The target is the aldehyde ferredoxin oxidoreductase N-terminal domain-containing protein from Candidatus Thorarchaeota archaeon SMTZ-45.

Target sequence: MASGVDRVVQGAFYGTGATLNMDKVGFRPKLVRVVNVASGGLCRIEWFKGMADDTGVKTSIDGDISVLTSLGITPRANGFALGADTDLNVSGELCHYEAHE

Starting binder sequence: GSSRRSLSFEIENLATGETKTITFDEEQYEELKRKLRRLLREEGKPRYSLEVKTAFMEMVRKVAKKEGVPTGHVQNPNLVLREIFEDMQ

The two are predicted to dock like this:
């Protein structure tokens, strides 16, 4: 058994176009990565402990890096919430995530 | 007798938080396995690559839609994929 290693959970979901709660992770994460893999999106966000709620570092398909000041990631007791950023949490578009304890 | 092959696993309804078991029937499962073989052997994608997981999730969406459930979340798709790869041997 690994000692001193935080849990890592991976998953996949289809975006909703509205704030969604991912509450089946099983822990409050210190790092969350989400990537939208739809052909026009290829957009990702990274959030880590110390950042404000509902924020995150967004990398767009064009390679632009910015900090979302809203519609980002908020940690929750058993997972995270994801806001409705129009390049990331797009209704019907497939996303993959990774959450670290 | 002949063997039937299907695959069952849980998905989560993101609107309600409820989980539901969905089942790929034999036709759906064979279709997915054919697509995965193409990705692995013809396109050279790693077993747990985003492309492989995406193909799996596309079938999840198709089956969930047929069963009348909303777009779902699958936690740890690599565990389900491992079972699928064992069946493909």
């Amino acid at each position: 058994m690994a000692s001193g290693v935080d849990r890592v959970v991976q998953g996949a979901f289809y975006g909703t176009g509205a704030t969604l709660n991912m509450d089946k992770v099983g822990f409050r994460p210190k790092l969350v990565r989400v990537v939208n893999v739809a052909s026009g999106g290829l957009c990702r966000i990274e959030w880590f402990k110390g950042m404000a709620d509902d924020t995150g570092v967004k990398t767009s398909i064009d390679g632009d890096i910015s900090v979302l000041t809203s519609l980002g990631i908020t940690p929750r007791a058993n997972g995270f919430a994801l806001g409705a950023d129009t390049d990331l949490n797009v209704s019907g578009e497939l996303c993959h995530y990774e959450a670290h304890e | 007798g002949s063997s039937r092959r299907s695959l069952s696993f849980e998905i989560e309804n993101l609107a309600t938080g409820e989980t539901k078991t969905i089942t790929f029937d034999e036709e759906q499962y064979e279709e997915l396995k054919r697509k995965l073989r193409r990705l692995l052997r013809e396109e050279g994608k790693p077993r747990y690559s985003l492309e492989v997981k995406t193909a799996f999730m596309e079938m999840v969406r198709k089956v969930a839609k047929k069963e009348g459930v909303p777009t779902g979340h699958v936690q740890n798709p690599n565990l389900v994929l491992r079972e699928i790869f064992e069946d493909m041997q």

All structures and binding outcomes here come from computation, and none has been measured.

## Step 1: position 50

The binder edit is L to Q at position 50, where the second helix rests against target H96. Is this variant predicted to out-bind the template, the best design so far, which here is the starting binder?

Result: No, it falls far short. No reliable bound structure emerges, suggesting that a polar amide is a poor substitute for leucine against the histidine ring.

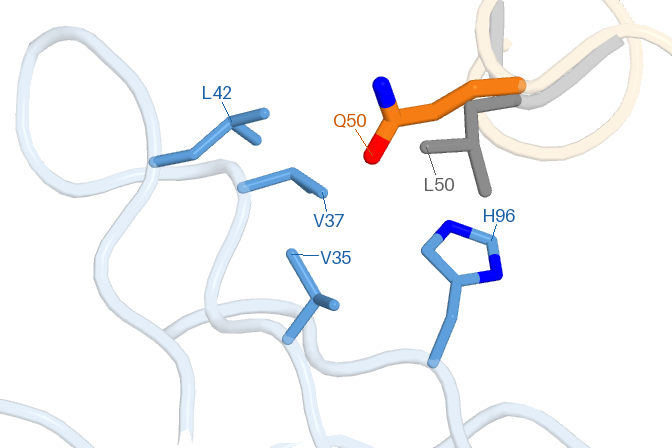
L to Q at binder position 50 near target V37 and H96, with the old side chain gray, the new one orange and target residues blue. Here and below, any dashes link polar atoms that lie close in one sampled model; the discussion ignores those that don't recur across predictions.

## Step 2: positions 58, 71 and 76

The edits are E to F at position 58, T to K at 71 and N to D at 76. E58 grazes target Y14, T71 packs against it, and N76 shares a backbone hydrogen bond with target Q10. Where does the variant stand in predicted binding?

Result: Far behind the template. It cannot be placed on the target with confidence, and no single edit can be blamed.

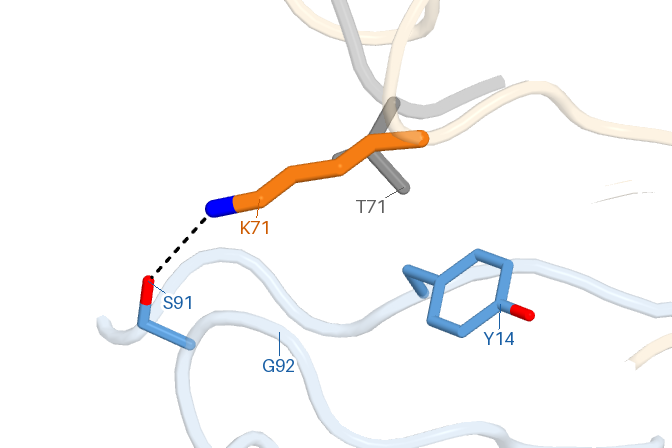
T to K at position 71, with target Y14, S91 and G92.

## Step 3: position 15

The edit is A to L at position 15, a loop site with no lasting target contact. Does it improve predicted recognition of the target?

Result: Yes, recognition improves, and this becomes the template. L15 packs against target T16, and binder E12 gains a salt bridge to target K24. Leucine probably reaches a surface that alanine is too short to cover.

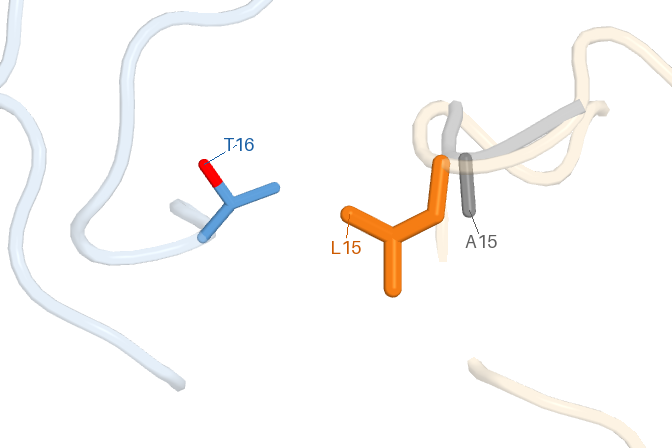
A to L at position 15, with target T16.

## Step 4: position 72

The edit is G to P at position 72, in the binder's third strand, whose backbone hydrogen-bonds to that of target Y14. Can the variant out-bind the template in the model?

Result: No, it falls far short, with no dependable docking. Proline restricts the backbone and lacks an amide hydrogen, which this stretch may not accommodate in its present sequence.

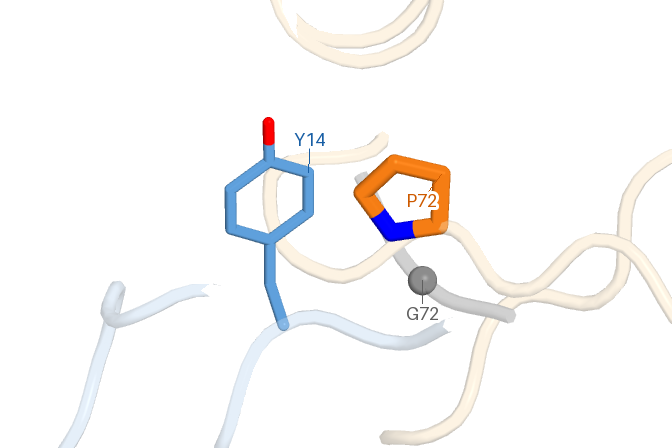
G to P at position 72, overlaid on the earlier design's pose, with target Y14.

## Step 5: positions 17, 58 and 61

The edits are G to R at position 17, E to F at 58 and R to L at 61. G17's backbone hydrogen-bonds to target K24, and E58 brushes target Y14. R61 lies against target Y14 and G92, bonding to the latter's backbone. How does predicted binding compare?

Result: Far behind the template. F58 meets target L94 and L61 keeps Y14, but both hydrogen bonds disappear. R17 only skims target N21, D23 and K24. Its positive charge near the lysine may hurt, though the edits cannot be separated.

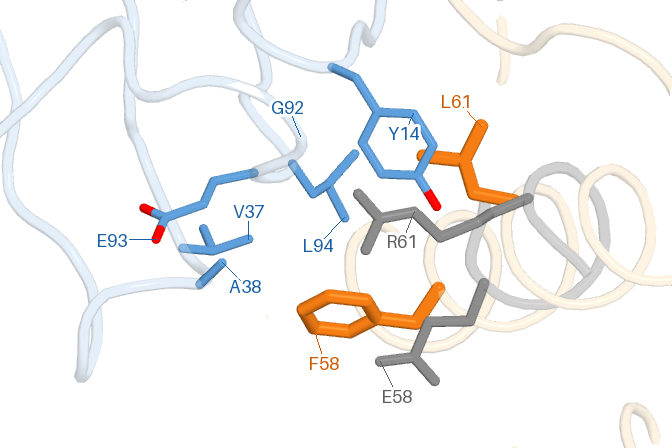
R to L at position 61 and E to F at 58, with target Y14, G92 and L94.

## Step 6: position 40

The edit is L to V at position 40, in the first helix and without steady target contact. Is recognition expected to improve?

Result: No, it is essentially unaffected, and the template stays. V40 also remains off the interface, which probably explains the tie, although binder K53 now touches target H96.

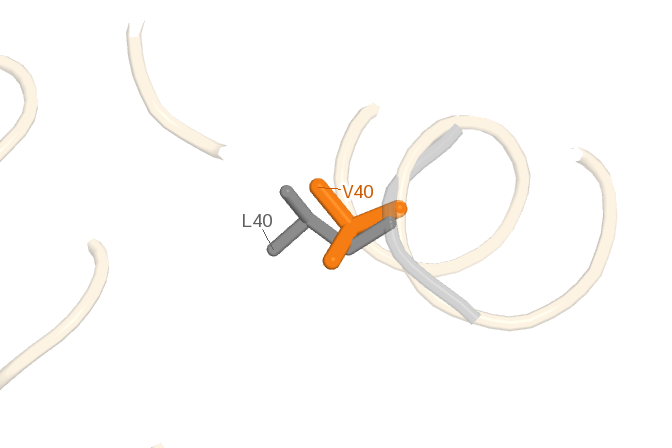
L to V at position 40, with no target residue close enough to draw.

## Step 7: position 72

The edit is G to S at position 72, the backbone partner of target Y14. Is this variant predicted to out-bind the template?

Result: No, it falls short. The backbone bond survives and binder T71 gains contact with target T16, so the contacts do not explain the decline.

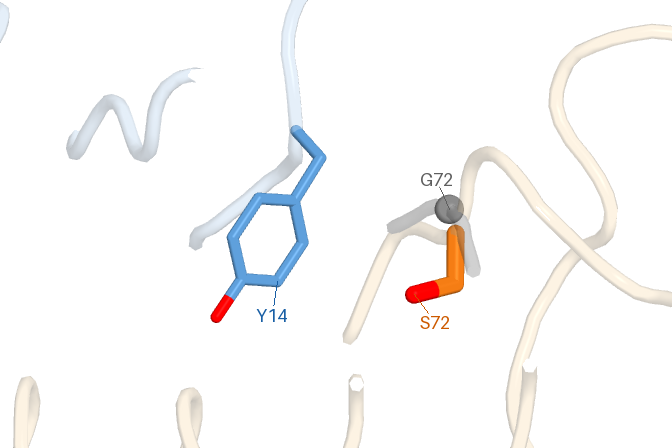
G to S at position 72, with target Y14.

## Step 8: position 71

The edit is T to S at position 71, a loop residue leaning on target Y14. Where does the variant stand in modelled binding?

Result: Ahead of the template, which it replaces. S71 trades that packing for a hydrogen bond to the backbone of target G15. Shedding a methyl group may let the loop settle more comfortably.

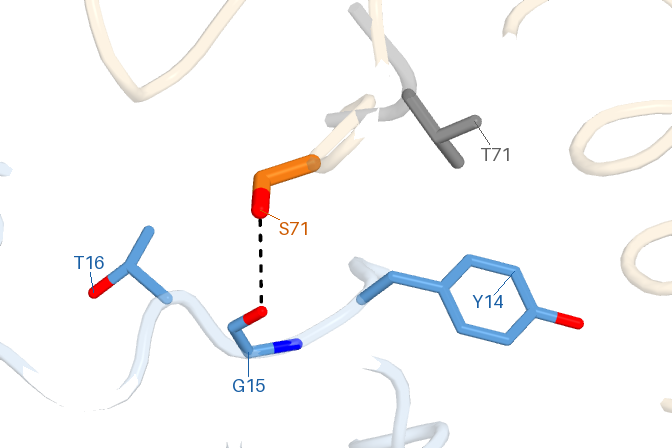
T to S at position 71, with the old binder overlaid on the new pose beside target Y14, G15 and T16.

## Step 9: positions 12, 53 and 74

The edits are E to S at position 12, K to S at 53 and V to L at 74. E12 packs and forms a salt bridge with target K24, K53 rests on target H96, and V74 pairs with the backbone of target A12. Does predicted recognition improve?

Result: No, it worsens greatly. Both serines hardly reach their partners, while L74 keeps the pairing and binder H73 picks up target K24. Binder M57 stops packing on target Y14, and S71 loses its bond to target G15. The disturbance is widespread and cannot be assigned to one edit.

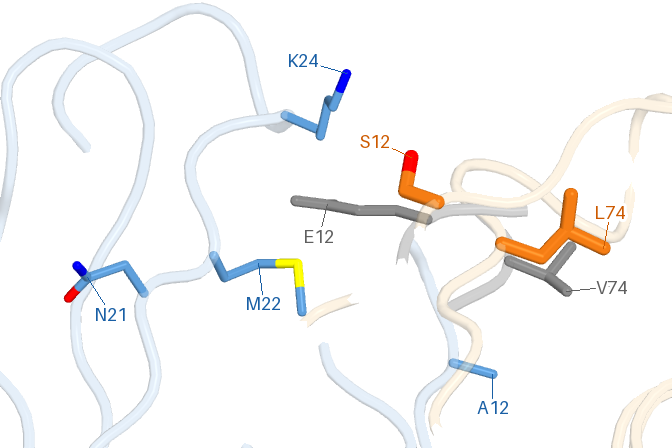
V to L at position 74 and E to S at 12, with target A12, M22 and K24.

## Step 10: positions 54, 72 and 74

The edits are T to E at position 54, G to V at 72 and V to L at 74. T54 packs against target L94, while G72 and V74 pair with the backbones of target Y14 and A12. Can the variant out-bind the template in the model?

Result: No, it falls far short, and its placement is uncertain. A charge beside hydrophobic L94 could be costly, as could crowding along the strand.

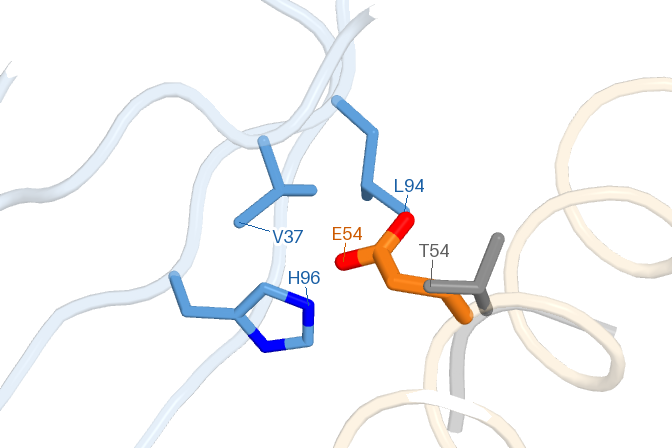
T to E at position 54, overlaid on the earlier design's pose, with target V37, L94 and H96.

## Step 11: positions 73, 74 and 78

The edits are H to V at position 73, V to F at 74 and N to T at 78. H73 nestles against target F13, M22 and Y97, hydrogen-bonding to Y97. V74 pairs with target A12, and N78 grazes target Q10. Where does predicted binding stand?

Result: Behind the template. V73 now pairs with target Y14, F74 packs against target M22, K24 and Y97, and T78 remains peripheral. Binder L14 moves from target F13 to L20, amid other rearrangements. The strand appears to slip by a residue, with phenylalanine taking roughly the histidine's place in a poorer overall fit.

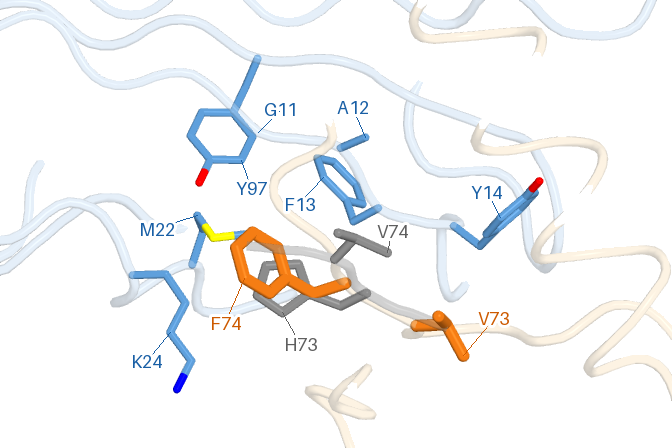
H to V at position 73 and V to F at 74, with the old binder overlaid on the new pose beside target F13, Y14, M22 and Y97.

## Step 12: position 14

The edit is L to Q at position 14, a loop residue covering target F13 and M22. Is recognition expected to improve?

Result: No, it worsens greatly. Q14 keeps F13 and bonds to the backbone of target Y14, but leaves M22. Binder L15, S71 and G72 lose their contacts with target T16, G15 and Y14, respectively. Leucine on this hydrophobic patch probably steadies the neighboring interface.

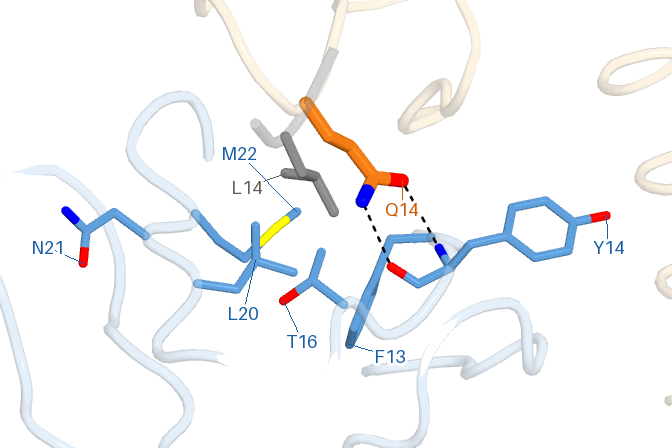
L to Q at position 14, with target F13, Y14 and M22.

## Step 13: position 72

The edit is G to P at position 72, now with serine at 71. G72 still pairs with target Y14. Is this variant predicted to out-bind the template?

Result: No, it falls far short, again without a trustworthy bound structure. The neighboring serine is apparently not enough to accommodate proline.

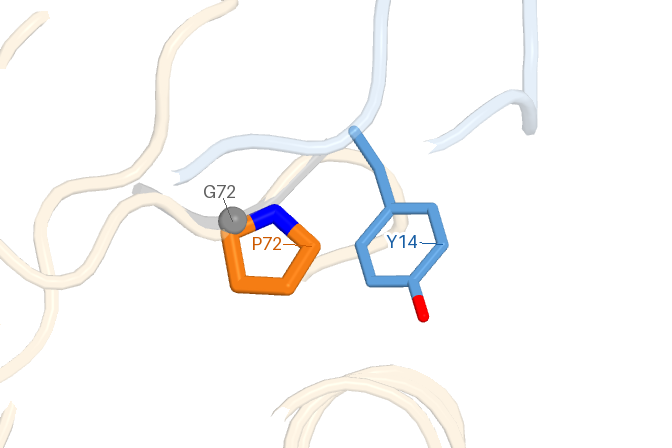
G to P at position 72, overlaid on the earlier design's pose, with target Y14.

## Step 14: positions 53, 70 and 72

The edits are K to S at position 53, P to L at 70 and G to P at 72. K53 lies against target H96, P70 skims target Y14, and G72 pairs with Y14's backbone. How does modelled binding compare?

Result: Ahead of the template, and all three edits carry forward. P72 keeps the backbone bond and packs against Y14, while binder S71 adds a bond to Y14's backbone. S53 and L70 make only glancing contact. Removing the proline at 70 may free the loop to accept one at 72, but no variant isolates that effect.

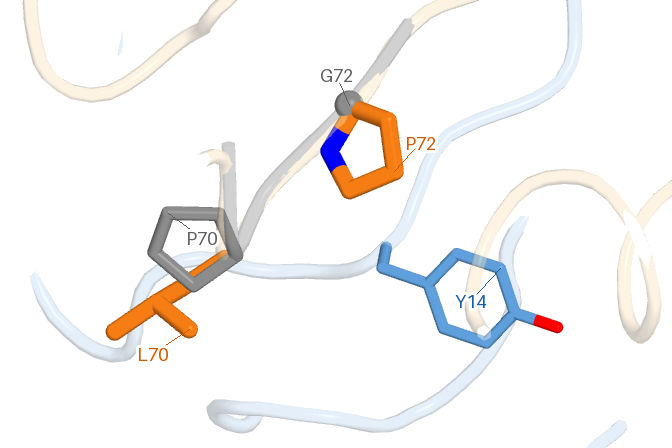
G to P at position 72 and P to L at 70, with target Y14.

## Step 15: position 72

The edit is P to I at position 72, where proline both packs and pairs with target Y14. Does predicted recognition improve?

Result: No, it worsens. I72 keeps both interactions, and binder T54 and N76 gain hydrogen bonds to target H96 and Q10. However, S71 loses its bonds to target Y14 and G15. In this setting, proline may hold the loop in a better shape.

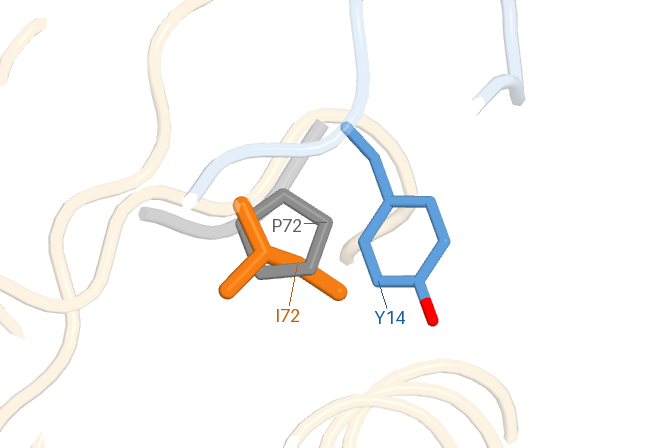
P to I at position 72, with target Y14.

## Step 16: positions 61, 71 and 76

The edits are R to H at position 61, S to A at 71 and N to Y at 76. R61 contacts target Y14 and G92, S71 bonds to the backbones of target Y14 and G15, and N76 pairs with target Q10. Can the variant out-bind the template in the model?

Result: No, it roughly ties, and the template stays. H61 keeps only Y14, and A71 cannot make serine's side-chain bonds. Y76 retains the pairing and adds packing against target V9. That gain may offset the losses, or the lost bonds may matter little.

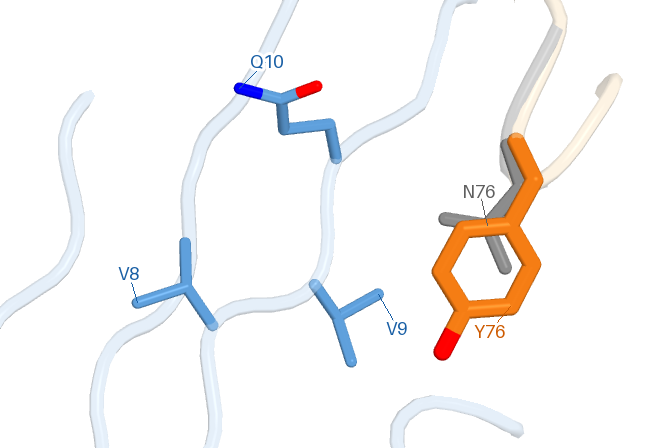
N to Y at position 76, with target V8, V9 and Q10.

## Step 17: position 74

The edit is V to S at position 74, the strand residue paired with target A12. Where does predicted binding stand?

Result: Behind the template. The backbone bond persists, so the contacts offer no explanation. Valine's preference for strand geometry may be what serine lacks.

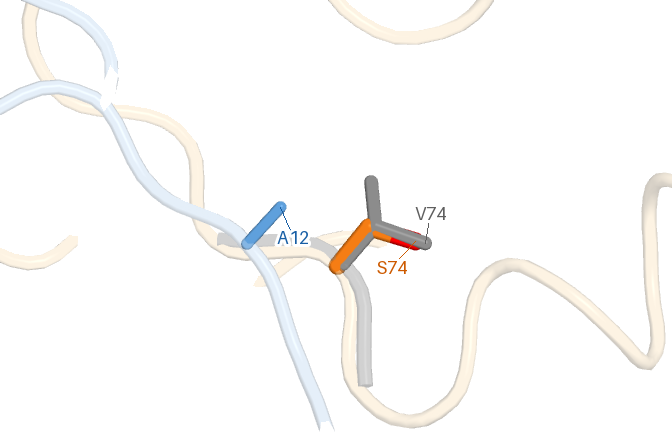
V to S at position 74, with target A12.

## Step 18: position 61

The edit is R to H at position 61 alone. R61 packs against target Y14 and G92 and bonds to G92's backbone. Is recognition expected to improve?

Result: No, it is about the same, and the template stays. H61 keeps Y14 but gives up G92, suggesting that the G92 contacts are dispensable here.

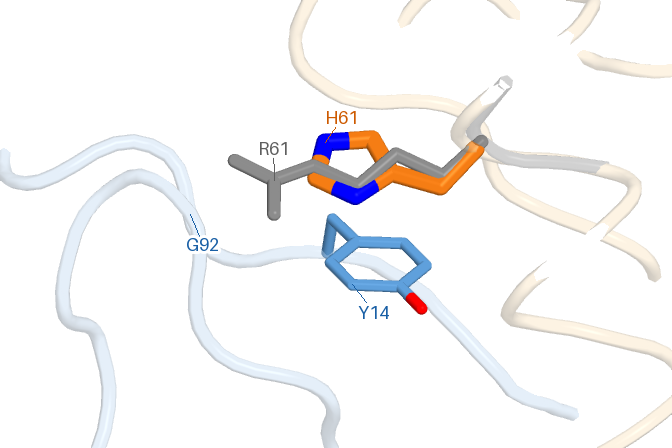
R to H at position 61, with target Y14 and G92.

## What this target wants

The best design comes from step 14 and is predicted to bind far better than the start, with a confidently modelled interface. It carries A to L at position 15, K to S at 53, P to L at 70, T to S at 71 and G to P at 72.

Final binder sequence: GSSRRSLSFEIENLLTGETKTITFDEEQYEELKRKLRRLLREEGKPRYSLEVSTAFMEMVRKVAKKEGVLSPHVQNPNLVLREIFEDMQ

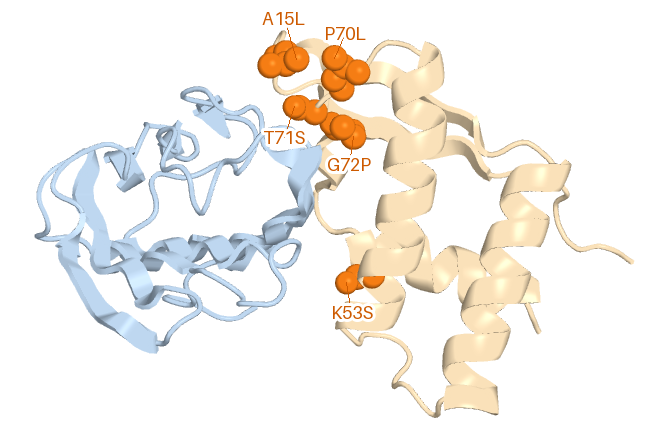
The final complex, with the target pale blue, the binder pale orange and side chains that differ from the start as orange spheres.

The predictions favor backbone pairing of binder positions 72, 74 and 76 with target Y14, A12 and Q10. They prefer serine over threonine at 71 and valine over serine at 74. Proline at 72 helps only in the company of L70 and S53.

Around that strand, they favor leucines: binder L14 on target F13 and M22, L15 on target T16, and L50 on target V37 and H96. The best design also keeps binder H73 against target F13, M22 and Y97, with T54 and M57 on target L94, though none of these is tested alone. Position 61 can meet target Y14 with arginine or histidine.

The predictions argue against glutamine at 14 or 50, proline at 72 without its companion edits, and serine or isoleucine there in the settings tried. Larger residues at 74 and a charge at 54 also warrant caution, although they appear only in combinations.